# Mutating a nanobody against a Subtercola PilZ domain-containing protein

The surface this nanobody covers is a patch of beta strands and adjoining loops on a PilZ domain-containing protein from Subtercola. The target sequence may represent just one domain of that protein.

Target sequence: MLARRTSAPPSSLRPMPPPAPTSNPDAEPAYAVPLRVDRGAAPVYRIINVGHEPLDGLTFSLIGSGVMQTGSPRRLDVGGTLDVIIRGEDLARRSVLVVRWFRPSGDEYLWRVSF

Starting nanobody: EVKLVESGGGLVQPGGSLRLSCAASGSLSSFVLVGWYRQTPGKQRDLVADITINGNTIYGDSVKGRFTISRDNTKNTVYLQMNSLKPEDTAVYYCYGVDHDNNEYWGQGTQVTVSS

Co-folded model of the target and the binder:
Amino acid sequence: MLARRTSAPPSSLRPMPPPAPTSNPDAEPAYAVPLRVDRGAAPVYRIINVGHEPLDGLTFSLIGSGVMQTGSPRRLDVGGTLDVIIRGEDLARRSVLVVRWFRPSGDEYLWRVSF
Amino acid sequence: EVKLVESGGGLVQPGGSLRLSCAASGSLSSFVLVGWYRQTPGKQRDLVADITINGNTIYGDSVKGRFTISRDNTKNTVYLQMNSLKPEDTAVYYCYGVDHDNNEYWGQGTQVTVSS
């Protein structure tokens, strides 16, 4: 599963990206999602950094039905874990968890997680 | 290629103890996460316990306080100490690991039977 690097939305100050004549970190090859979600102890969902580097600014958003306890953005070191409590009926059908993080490079990524 | 090999299963009386071992053929650092699932016939595998490369642990609700997961980096082995065993703990116990690319690896399973 591949994480999509977020980019700034198009604006009047940022036309369509130019052809790749510039060195652009955004052109980095596919980046595998470095997170695992353990659903086995619902309503507690454990997020684990299973990648190669620490992640910063880890935050969560719940789209759809349900209630999520939220906290401040977290740093998550390799092998580190974070619990998110999410309650609701039929979360797998009615809801999506969006996970946001930053790599050490400062690049922002989003991952849509189905329950 | 890295492999996981379980040992230590067997027959034990209720209230007894058993220690499972899971040896990695390479370094445990190949895995960000290692641990144990168990399965009874006709049911899905349930999380028993796991431990991350930096020592964080989690336990299934039914085994908390009775089971302890640990790792020995010098032997590249993860242990599951099972105390106060109950007939409900009877299952095939599978070692598993997750590498740094989120690939899962599973052992062959070892039978644990708790019976008088």

Every structure and outcome here comes from computation, and none from measurement. Residues are numbered sequentially along each chain, without an antibody numbering scheme, and CDR1, CDR2 and CDR3 are the nanobody's three binding loops. Each design is made from the best one so far, called the parent, and compared with it.

## Design 1: N54D

N54D is evaluated for its effect on binding, and the prediction is unfavorable. The mutation replaces a neutral amide in CDR2 with a negatively charged group of similar size. Neither the parent nor the mutant can be placed reliably on the target, so contacts cannot explain the result. The starting nanobody remains the parent.

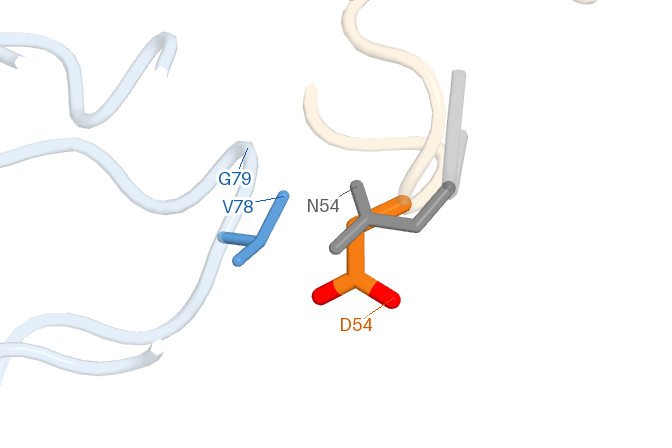
N54D near target V78 and G79, with the parent laid onto the new pose, the old side chain in gray, the new one in orange and target residues in blue. Only one of the repeated predictions is pictured each time, with dashes for its possible hydrogen bonds; the discussion ignores those that don't recur across predictions.

## Design 2: L33F

On this prediction, L33F would make binding weaker. A leucine in CDR1 becomes a larger, more rigid aromatic residue. Bulk may be unwelcome here, but with both poses uncertain, no particular clash can be blamed. The mutation is dropped.

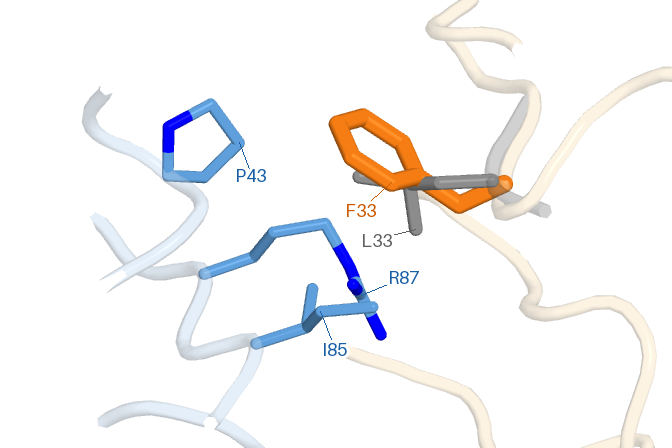
L33F near target P43, I85 and R87, with the parent superimposed on the new pose.

## Design 3: T52N and N54D

Set against the parent, the variant carrying T52N and N54D has inferior predicted binding. CDR2 trades a hydroxyl for an amide at one position and acquires a charge at the other. There is again no dependable pose to interpret, and neither mutation is kept.

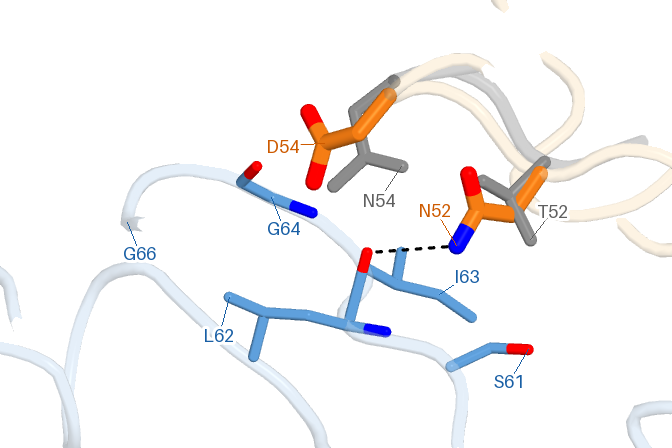
T52N and N54D near target S61, L62, I63, G64 and G66, with the parent laid onto the new pose.

## Design 4: L33V and D101G

For L33V with D101G, the computed verdict is a gain. The nanobody now settles into a defined pose, with V33 of CDR1 resting against target I48. G101, in CDR3, makes no lasting contact with the target.

A compact valine plausibly suits the hydrophobic isoleucine, while glycine removes a charge and may let CDR3 bend differently. Since the mutations arrive together, neither can take the credit alone. Both are carried into the new parent.

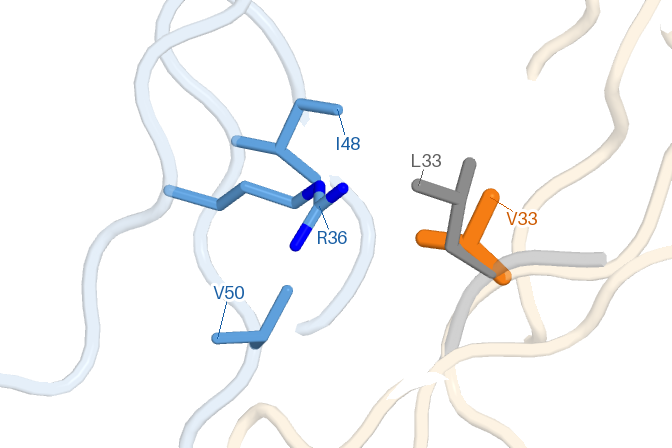
L33V with target R36, I48 and V50.

## Design 5: N56Y

When N56Y is evaluated, the predicted effect on binding is strongly unfavorable. In the parent, N56 of CDR2 hydrogen-bonds to the backbone of target G79. With tyrosine there, the nanobody no longer has a reliable placement. The large ring probably cannot fit where CDR2 approaches the target's main chain, and asparagine stays.

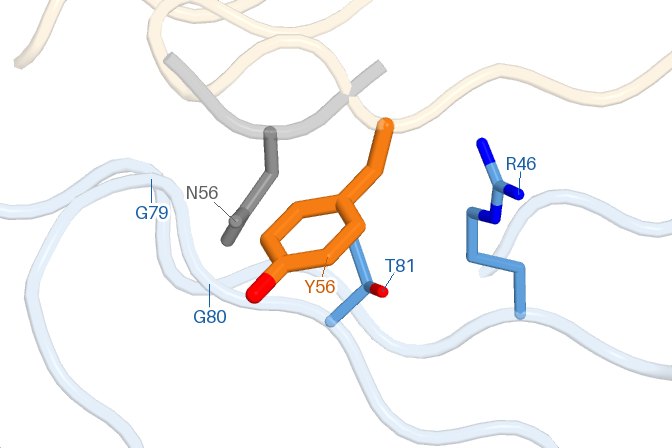
N56Y with target R46, G79, G80 and T81.

## Design 6: V98I

V98I is predicted to leave binding about the same. Valine and isoleucine at this CDR3 position both lie against target R36, whose long side chain offers a nonpolar stretch below its charged tip. The extra carbon appears to be tolerated without adding anything useful, so the parent is unchanged.

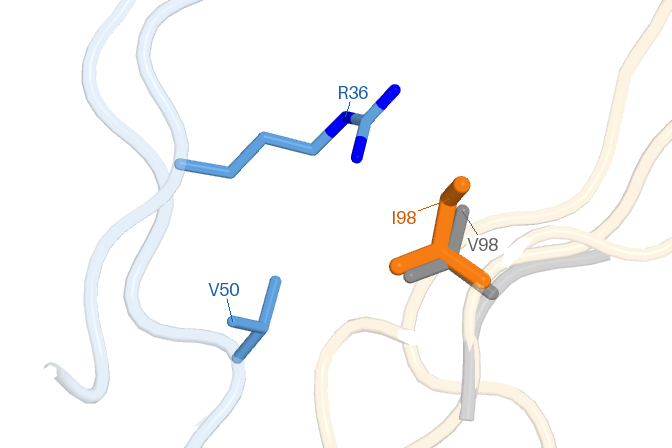
V98I with target R36 and V50.

## Design 7: I58Y

Compared with the parent, the I58Y variant shows superior modelled binding. This CDR2 residue sits against target R46 both before and after the mutation. Elsewhere, binder V98 gains contact with target V50.

An aromatic ring offers arginine a broad face and can attract its positive charge, which may explain why tyrosine does better with the same partner. I58Y joins the parent.

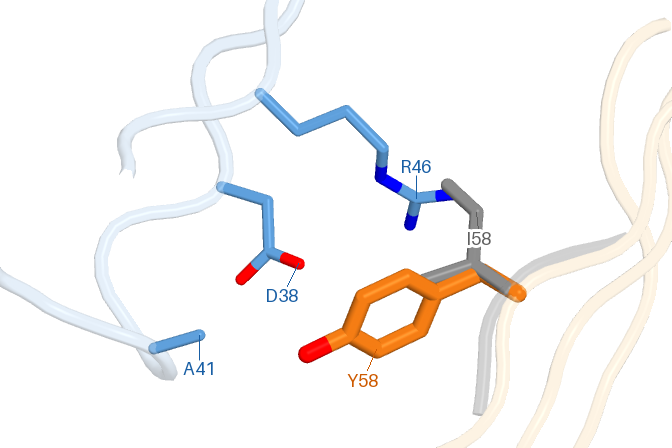
I58Y near target D38, A41 and R46, with the parent superimposed on the new pose.

## Design 8: D99T

The computed verdict on D99T is neutral. Aspartate and threonine at this CDR3 position both only graze target V50. Binder G101 gains a hydrogen bond between its backbone and that of target V50, while binder H100 loses its packing against target G51. These changes may offset each other, and the mutation is not adopted.

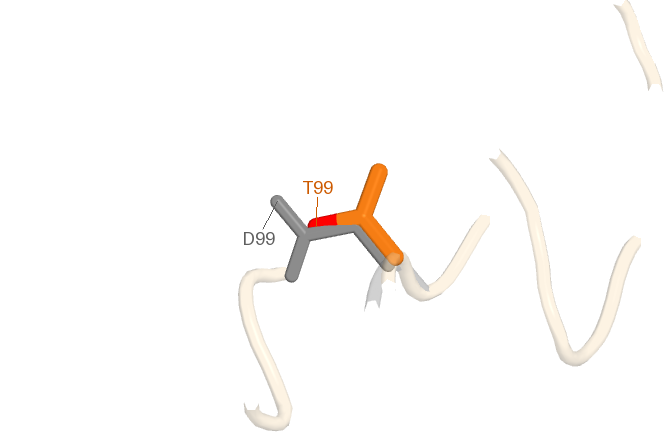
D99T, with no target residue near enough to be drawn.

## Design 9: N56S

N56S is assessed for its effect on binding, and the prediction is neutral. The shorter serine gives up the hydrogen bond to the backbone of target G79 and only brushes target G79 and T81. Binder N102 exchanges a hydrogen bond to the backbone of target L35 for one to target R36, and binder V98 loses contact with target V50.

Read alongside N56Y, this suggests that tyrosine's trouble is its bulk more than the missing bond. The parent keeps N56.

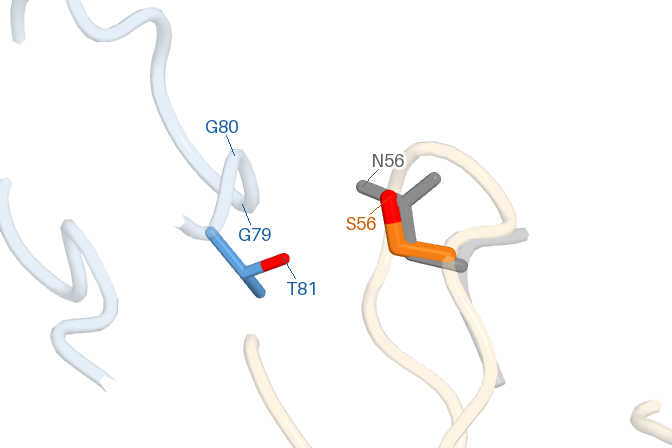
N56S with target G79, G80 and T81.

## Design 10: N54S

According to the prediction, N54S would make binding stronger. The parent's asparagine lies against target G79 and hydrogen-bonds to the backbone of target V78. Serine keeps the packing but bonds to the backbone of G79 itself.

In CDR3, H100 gains a hydrogen bond to the backbone of target V50 and N102 gains one to target R36, although V98 loses contact with target V50. The smaller side chain may let both loops seat more comfortably. N54S is carried forward.

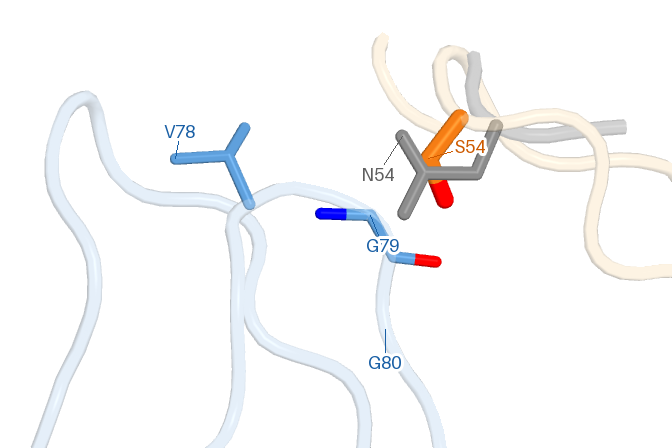
N54S with target V78, G79 and G80.

## Design 11: V32A and I53L

The variant with V32A and I53L falls below the parent in predicted binding. In CDR1, alanine still meets target V50, but it has less hydrophobic surface to offer than valine. In CDR2, isoleucine's faint contact with target V78 and G79 gives way to a leucine with no consistent partner.

Target R36 also loses its hydrogen bond with binder N102 and its packing with binder E104, and new contacts elsewhere apparently do not compensate. Either mutation could be responsible, and both are discarded.

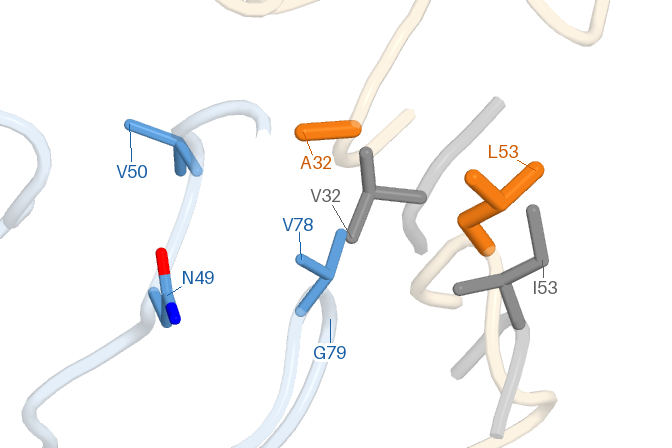
V32A and I53L with target N49, V50, V78 and G79.

## Design 12: V98N

For V98N, the predicted verdict is a large loss. Asparagine keeps valine's contact with target R36 and adds a hydrogen bond to it, and binder Y37 also bonds to that arginine. However, binder V33 comes away from target I48, and binder H100 loses its bond to the backbone of target V50. Binder N102 switches from target R36 to the backbone of the target's own V33.

Since isoleucine is tolerated here, the likely problem is polarity, which seems to rearrange the surrounding interface. New hydrogen bonds can cost more than they return. Valine stays.

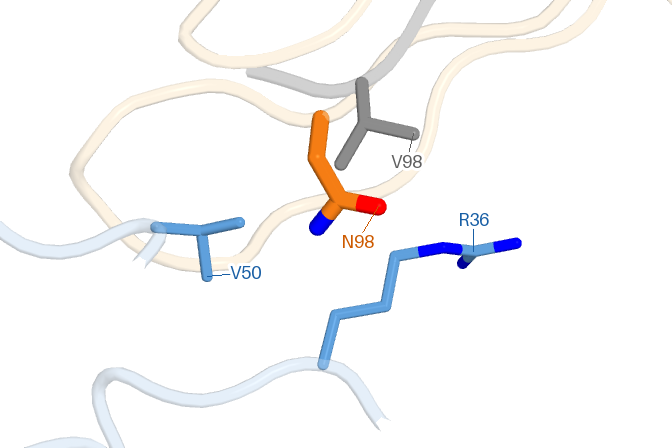
V98N with target R36 and V50.

## Design 13: Y96F

Y96F is evaluated, and the computed call on binding is neutral. The tyrosine at the base of CDR3 only skims target R36, and phenylalanine has no persistent target contact. The hydroxyl therefore looks dispensable, but removing it brings no clear benefit and the parent stands.

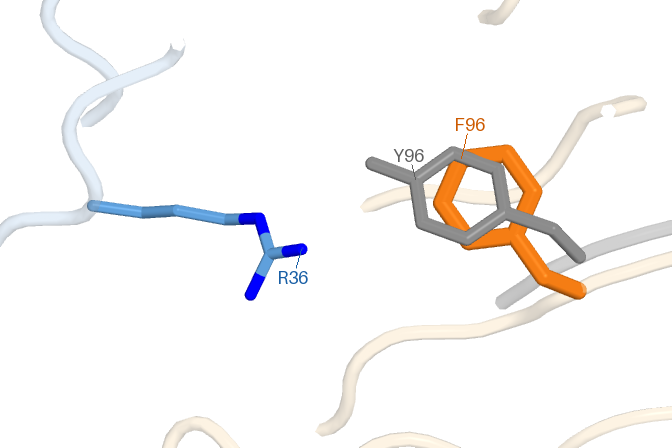
Y96F with target R36.

## Design 14: D50E

As modelled, D50E would weaken binding. Binder D50, in CDR2, forms a salt bridge with target R46. Glutamate preserves that bridge and adds packing against the same arginine, so the contacts alone do not explain the decline. The longer, more flexible side chain may be costlier to hold in place. Aspartate is retained.

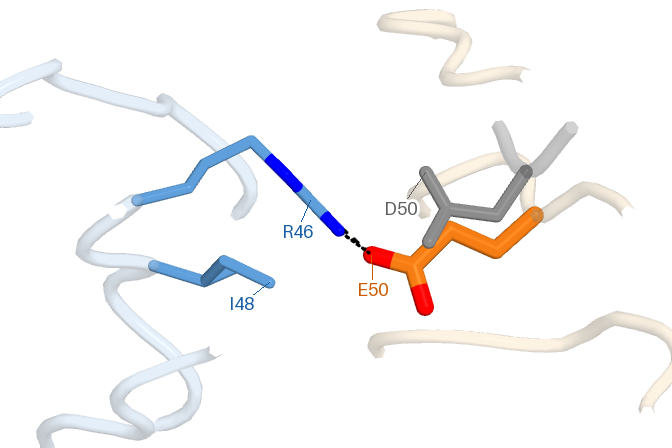
D50E with target R46 and I48.

## Design 15: D50Q

Set against the parent, D50Q is far inferior in predicted binding. The salt bridge to target R46 disappears, leaving glutamine in glancing contact with target D38, R46 and I48. Glutamine is about the size of glutamate but uncharged, so the two mutations together suggest that charge matters most here and length comes second. D50 stays.

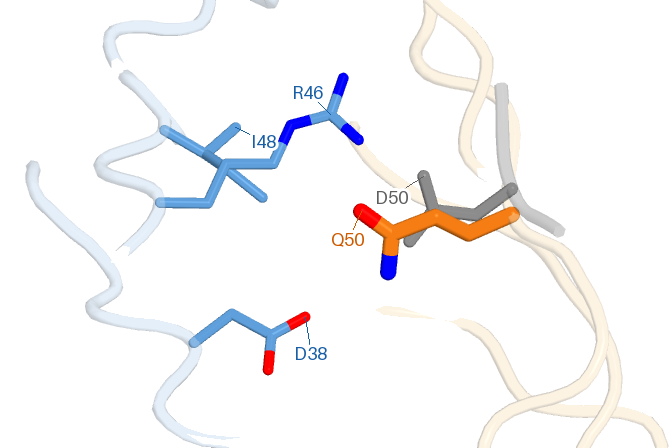
D50Q with target D38, R46 and I48.

## Design 16: H100N

The computed verdict on H100N is a loss. In CDR3, histidine hydrogen-bonds to the backbones of target V50 and G51 and lies against target G51 and H52. Asparagine engages only target H52, through packing and a backbone hydrogen bond, and binder N102 also loses its bond to target R36.

The histidine ring appears to span this target loop in a way the smaller amide cannot. The parent is unchanged.

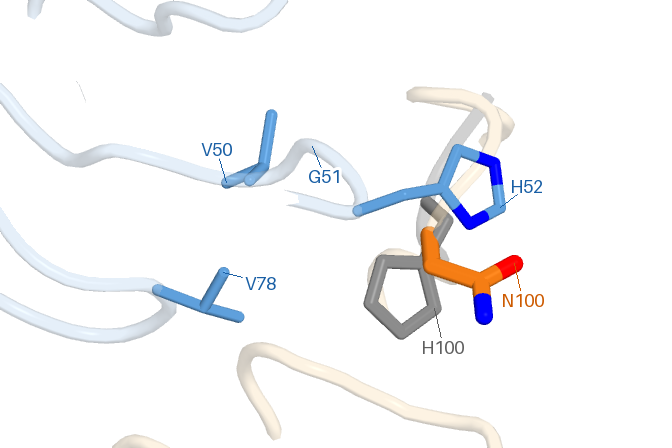
H100N with target V50, G51, H52 and V78.

## Design 17: T52I and Y96T

T52I and Y96T are evaluated together, and the prediction for binding is strongly unfavorable. Isoleucine still rests on target G79, but it lacks threonine's hydroxyl and loses the hydrogen bond to that residue's backbone. Binder S54 and N56 lose their bonds to target G79 as well. In CDR3, T96 does not keep tyrosine's marginal contact with target R36.

Disruption of the CDR2 hydrogen bonds is a plausible cause, but removing the aromatic ring at binder position 96 could also matter. Neither mutation is kept.

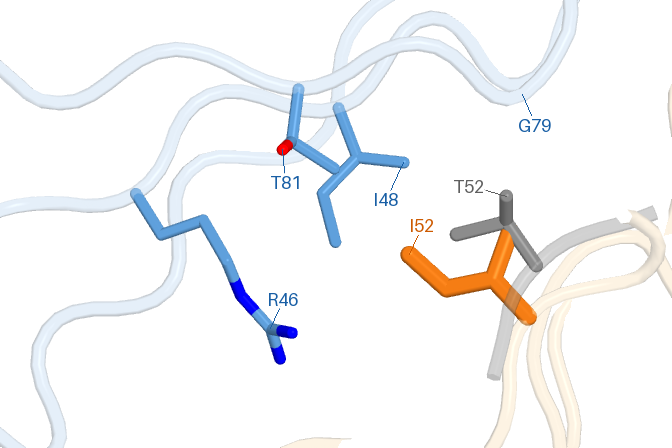
T52I with target R46, I48, G79 and T81.

## The resulting nanobody

The best overall is design 10, which carries L33V, N54S, I58Y and D101G. Its predicted binding is far better than that of the starting nanobody, and its interface is modelled with moderate confidence.

Final sequence: EVKLVESGGGLVQPGGSLRLSCAASGSLSSFVVVGWYRQTPGKQRDLVADITISGNTYYGDSVKGRFTISRDNTKNTVYLQMNSLKPEDTAVYYCYGVDHGNNEYWGQGTQVTVSS

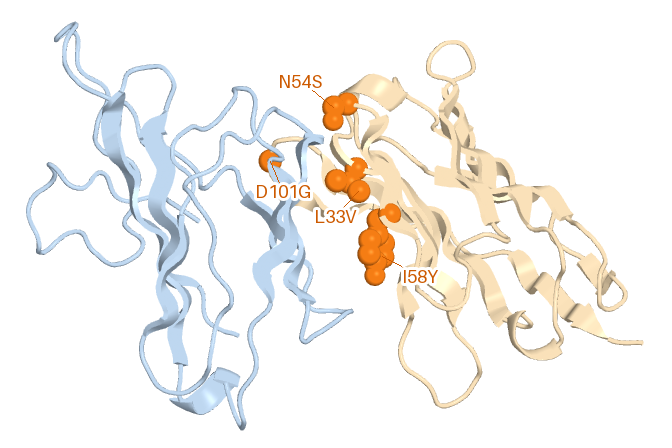
The whole final complex, with the target in pale blue, the binder in pale orange and the side chains that differ from the start as orange spheres.

## What this target wants from a binder

The predictions favor a binder that meets each of two target arginines with both a negative charge and a packing surface. Target R46 takes a short acid at binder position 50 and a tyrosine at 58. Target R36 takes valine or isoleucine at binder position 98, supported by a salt bridge from E104 and a hydrogen bond from N102.

They also favor small polar side chains at binder positions 52, 54 and 56, gathered around the backbone of target G79, and a histidine at 100 to span the target loop from V50 to H52. Binder valines 32 and 33 provide compact hydrophobic cover for target V50 and I48, although their individual contributions are not isolated.

On these predictions, the changes to avoid in the binder are a bulky ring at 56 and probably at 33, a polar amide at 98, a longer or uncharged residue at 50, and trading histidine 100 for asparagine. Changes that break up the hydrogen bonds around target G79 also look risky. Modest substitutions at the fringe, such as Y96F and D99T, are expected to make little difference.